The nanobody in this study covered a patch of a nucleotide-binding universal stress protein (UspA family) from Haloarchaeobius. That surface combined the greasy face of a helix with neighboring strands, loops and both chain ends, and charged side chains lay along its rim. All structures and binding effects described here were computed, and none was measured.

The target sequence was: MHVLVPIDGSEPSTRALAFGIDLAGRFDGELDVVHVGDPEVEVTEQLLEDAREQCGEAGVDATVDAVPEPTNESRLHYATKVGGRILELAEERGVDHIVMGSHGRSGVDEYVLGSAAKTVLDAQEYQVTVLP

The starting nanobody was: QVQLQESGGGLVQAGGSLRLSCAASGSTFNILIMGWYRQAPGKEREQVAGIFNRGSPTYADSVKGRFTISRDNDTVYLQMNSLKPEDTAVYYCAALAVPLSGDLVLIDYWGQGTQVTVSS

Residues are numbered sequentially along each chain, without an antibody numbering scheme. Each mutant was built on, and compared with, the best design so far, called the parent.

## Mutant 1: two positions in CDR2

We begin with F52->L + R54->G. Binder F52 had packed against target M1, L23, D96 and H97, while R54 lay against target Q127 and hydrogen-bonded to the Q124 backbone. The pair was predicted to impair binding severely. No reliable pose emerged, and either loss of side-chain bulk could have been responsible.

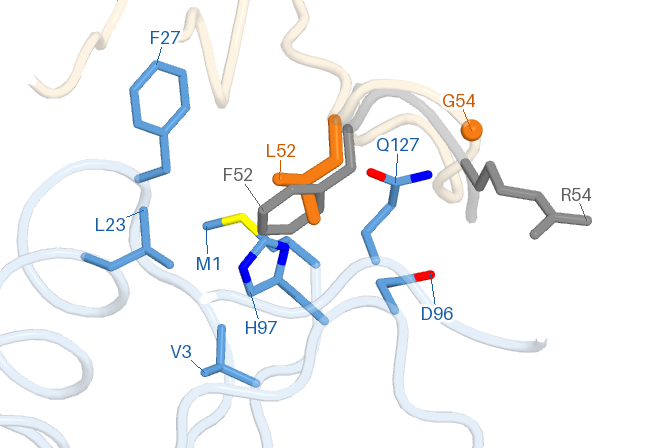
F52->L + R54->G near target M1, L23, D96, H97 and Q127, with old side chains gray, new ones orange and target residues blue. In every panel, a dashed line is a polar contact in that particular model; a bond that most other predictions lack is treated as absent in the text.

## Mutant 2: position 98

V98->L lengthened a CDR3 side chain that rested on F19 of the target helix. Predicted binding fell sharply. The model could not place the binder with confidence; perhaps leucine was too long for this spot.

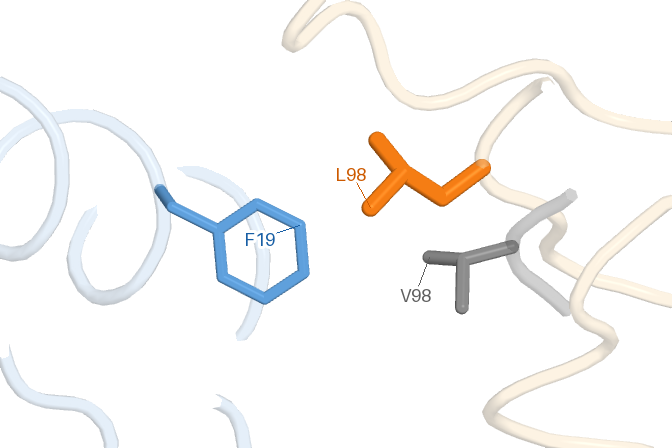
V98->L beside target F19.

## Mutant 3: position 55

G55->A added a methyl group where CDR2 only grazed target D96. This was predicted to impair binding greatly, and left no trustworthy pose. The loop may have needed a backbone shape that glycine adopts most easily.

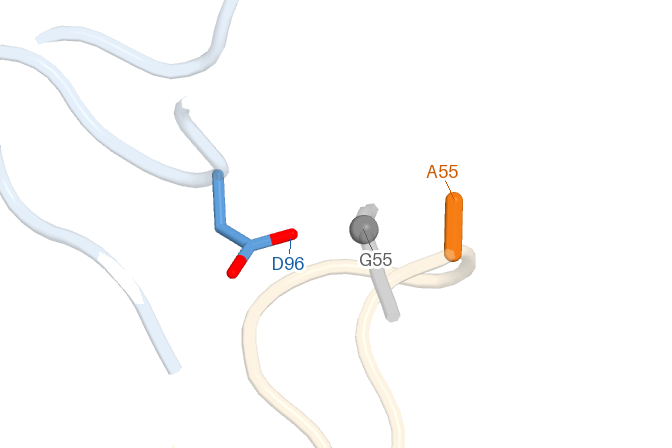
G55->A, laid onto the parent's pose, near target D96.

## Mutant 4: positions 50 and 52

G50->N + F52->Y added polar groups to CDR2. Binder G50 had just reached target M1, and F52 had lain against M1, L23, D96 and H97. The computed result was a large impairment, with no dependable pose. Crowding or buried polar atoms were plausible causes, but the substitutions could not be judged separately.

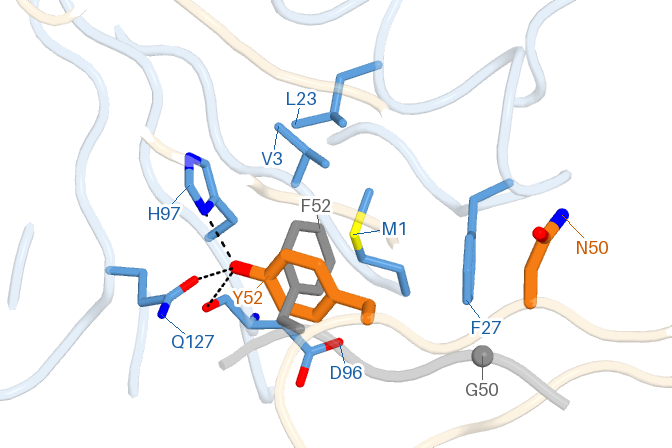
G50->N + F52->Y near target M1, L23, F27, D96 and H97.

## Mutant 5: position 56

S56->G removed the side chain of a CDR2 residue whose backbone hydrogen-bonded to target D96. Binding was predicted to suffer badly, and the pose became uncertain. Glycine could in principle make the same bond, so added loop flexibility may have been the problem.

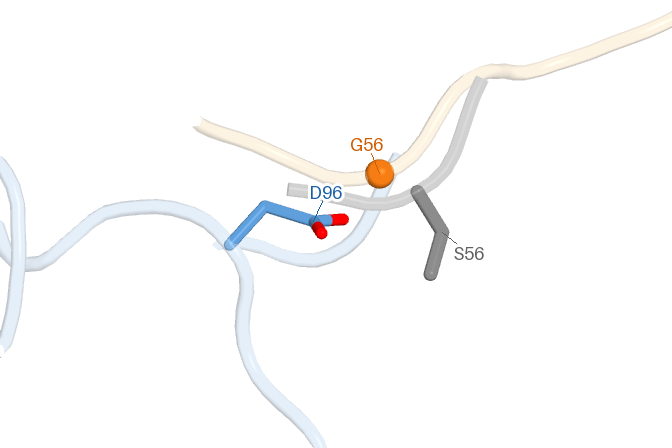
S56->G beside target D96.

## Mutant 6: position 33

I33->V shortened a CDR1 side chain packed against target M1 and F27. It was predicted to improve binding, and this mutant became the parent. Valine kept both contacts, and binder F52 now also reached target V3. A slightly smaller hydrophobic group probably let the neighboring ring settle closer.

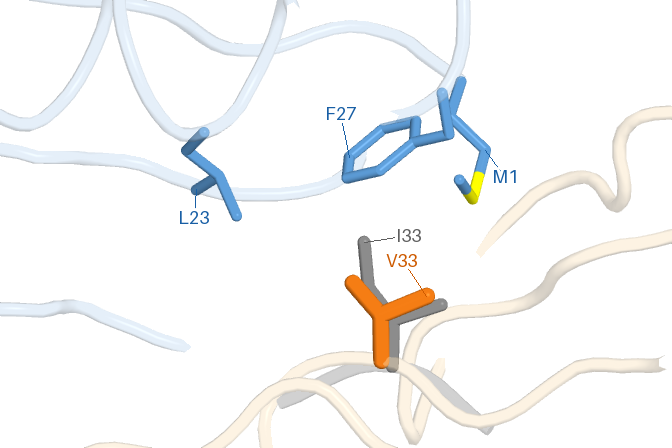
I33->V among target M1, L23 and F27.

## Mutant 7: position 50

G50->V put a branched side chain where glycine had skimmed target M1. The substitution was predicted to impair binding. Valine did pack on target M1 and F27, but those contacts may have come at the cost of crowding.

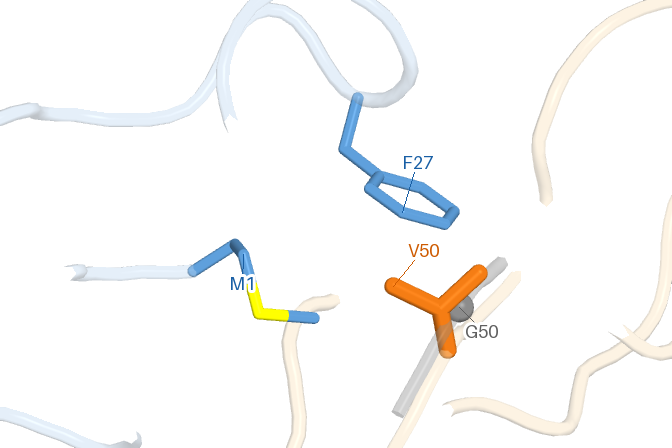
G50->V facing target M1 and F27.

## Mutant 8: CDR2 and CDR3

In T58->S + L104->P, the threonine had hydrogen-bonded to the backbone of target M1, and the leucine had touched target L131. Predicted binding improved, so both substitutions were carried forward.

Binder S58 packed on target M1 and bonded to the F27 backbone, while P104 touched target L131 and P132. Binder Y37, in the framework, gained a hydrogen bond to the backbone of target R26, and binder L106 lost its backbone bond to that arginine. A smaller side chain at 58 or a stiffer CDR3 might have helped, but neither substitution was tested alone.

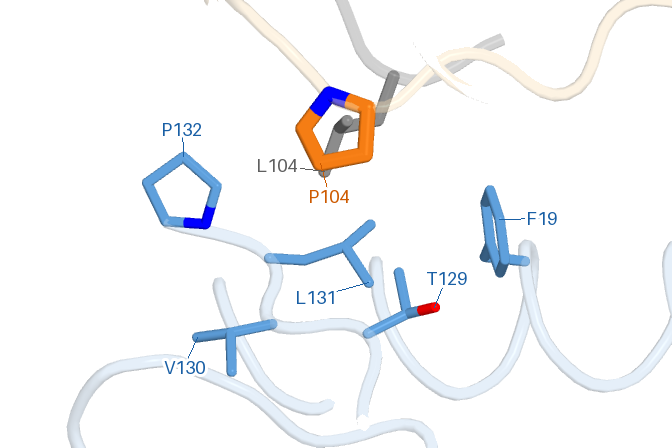
L104->P near target F19, L131 and P132.

## Mutant 9: position 96

L96->A trimmed a binder leucine in CDR3 that pressed on target R26 and F27. This was predicted to improve binding, giving a new parent.

Alanine only brushed R26. Binder Q47 gained a hydrogen bond to target D28, and binder S58 switched its bond from the target's F27 backbone to that of M1. The Y37 bond to R26 and the P104 contact with P132 disappeared. Removing bulk may have let the nanobody sit more comfortably.

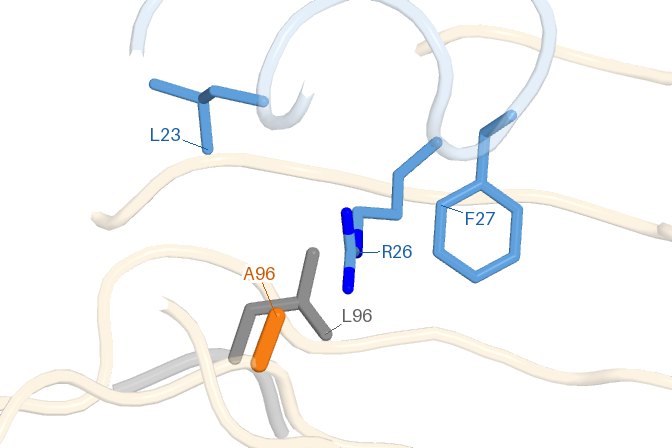
L96->A near target L23, R26 and F27.

## Mutant 10: proline at 50

G50->P replaced a glycine now in light contact with target M1 and F27. The model predicted a heavy impairment of binding. Proline packed on both, and a few contacts appeared elsewhere. However, binder Y37 lost its packing on target F27, Q47 its bond to target D28, and S56 its backbone bond with target M1. As with valine, filling this space seemed to disturb the fit.

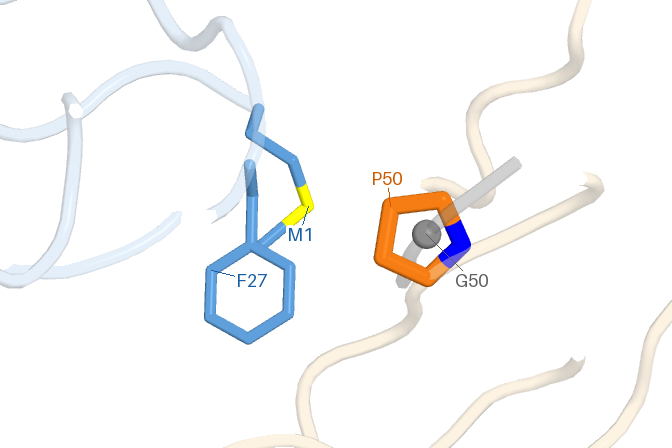
G50->P facing target M1 and F27.

## Mutant 11: CDR1 and CDR2

Next came G35->D + S56->T. Binder G35 had lain at the edge of target F27, and the S56 backbone had bonded to target M1 and D96. Together they were predicted to impair binding drastically, with no credible pose. A charge beside an aromatic ring or branching at 56 could each have been costly.

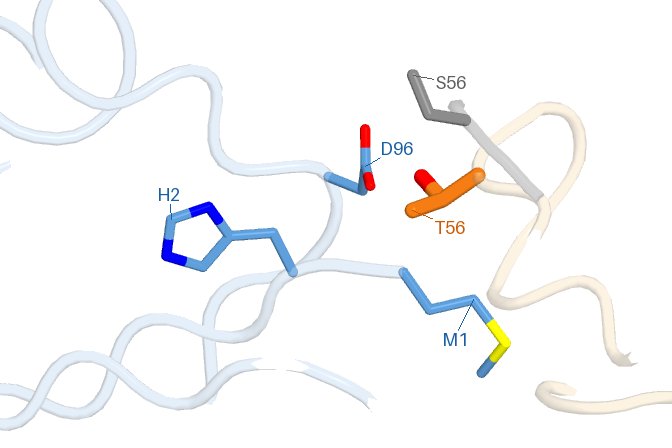
S56->T, laid onto the parent's pose, near target M1, H2 and D96.

## Mutant 12: position 54

R54->N replaced a binder arginine that by now only skirted target D96, E125, Y126 and Q127. Predicted binding was far weaker, and no pose was convincing. Such light contacts did not explain this, although losing a positive charge near two acidic residues might have.

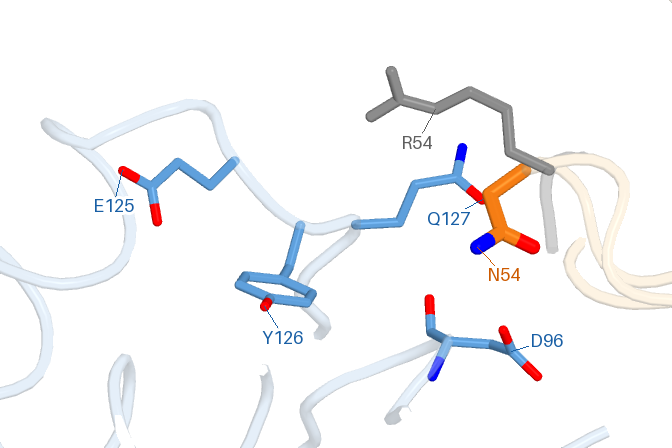
R54->N, laid onto the parent's pose, near target D96, E125, Y126 and Q127.

## Mutant 13: histidine at 55

G55->H placed a ring where glycine had scarcely met target D96. A major impairment was predicted, again without a reliable pose. Alanine had fared similarly, suggesting a need for glycine itself.

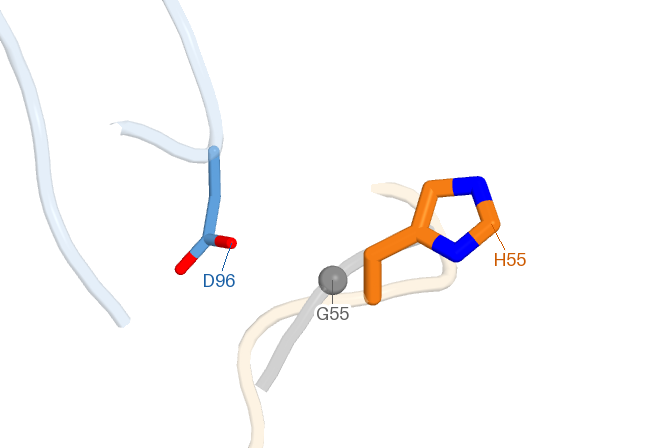
G55->H, laid onto the parent's pose, near target D96.

## Mutant 14: position 106

L106->F enlarged a CDR3 residue lying on target F19, D22, L23 and R26. Predicted binding was essentially unchanged, and the parent was kept. Phenylalanine touched the same residues, so this helix face apparently accepted either hydrophobic shape.

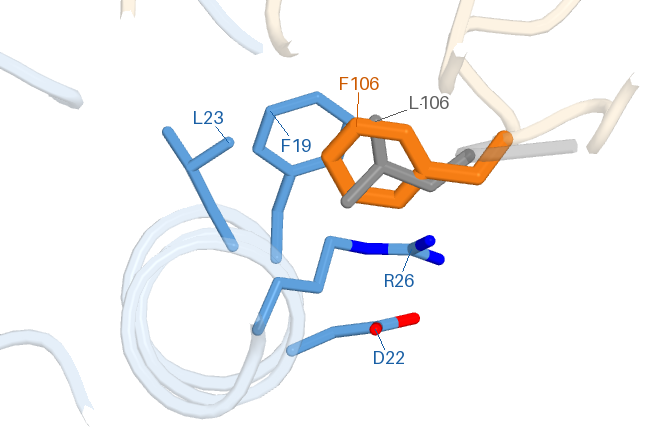
L106->F against target F19, D22, L23 and R26.

## Mutant 15: position 104

P104->V exchanged the binder proline that rested on target L131. It made no appreciable difference to predicted binding, and proline stayed. Valine touched target F19 as well as L131, and binder S58 moved its bond back to the target's F27 backbone. Proline's rigidity therefore seemed dispensable.

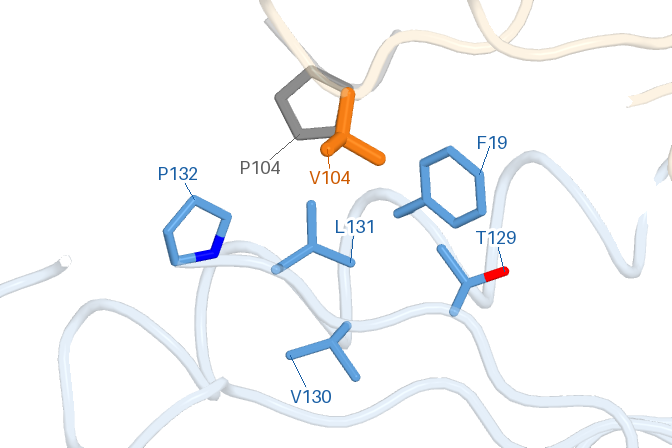
P104->V near target F19, L131 and P132.

## What the predictions favored

The best design was mutant 9, carrying I33->V + T58->S + L96->A + L104->P. It was predicted to bind far better than the starting nanobody, with moderate confidence in the modelled interface.

Its sequence was: QVQLQESGGGLVQAGGSLRLSCAASGSTFNILVMGWYRQAPGKEREQVAGIFNRGSPSYADSVKGRFTISRDNDTVYLQMNSLKPEDTAVYYCAAAAVPLSGDPVLIDYWGQGTQVTVSS

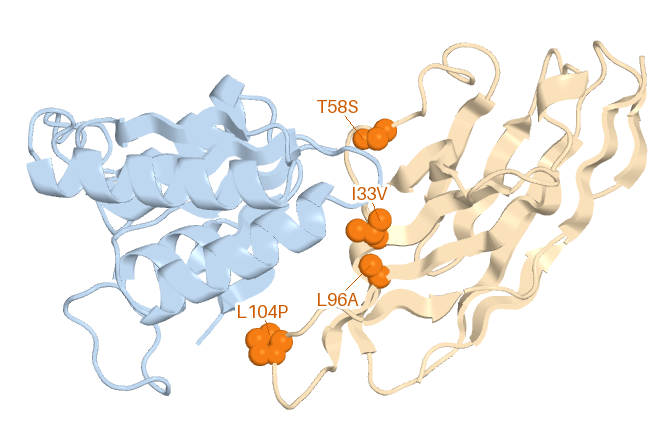
The final complex, with the target pale blue, the binder pale orange and side chains that differ from the start as orange spheres.

The predictions favored hydrophobic cover for target M1, F19, L23 and F27. Binder F52 and V33 covered M1, with framework Y37 joining V33 on F27. Binder L32, V98 and either leucine or phenylalanine at 106 lay on the helix, while proline or valine at 104 met target L131.

Polar contacts completed the modelled interface. Binder S56 and S58 bonded to the backbone of target M1, S56 also to D96, and Q47 to D28 and the F27 backbone. Binder D108 formed a salt bridge with target R26. Arginine was preferred to asparagine at binder position 54, near the acidic rim.

Above all, the predictions favored modest side chains near target M1 and F27: valine at 33, alanine at 96 and glycine at 50. They argued against replacing binder G50 or G55, lengthening V98 to leucine, or reducing S56 to glycine.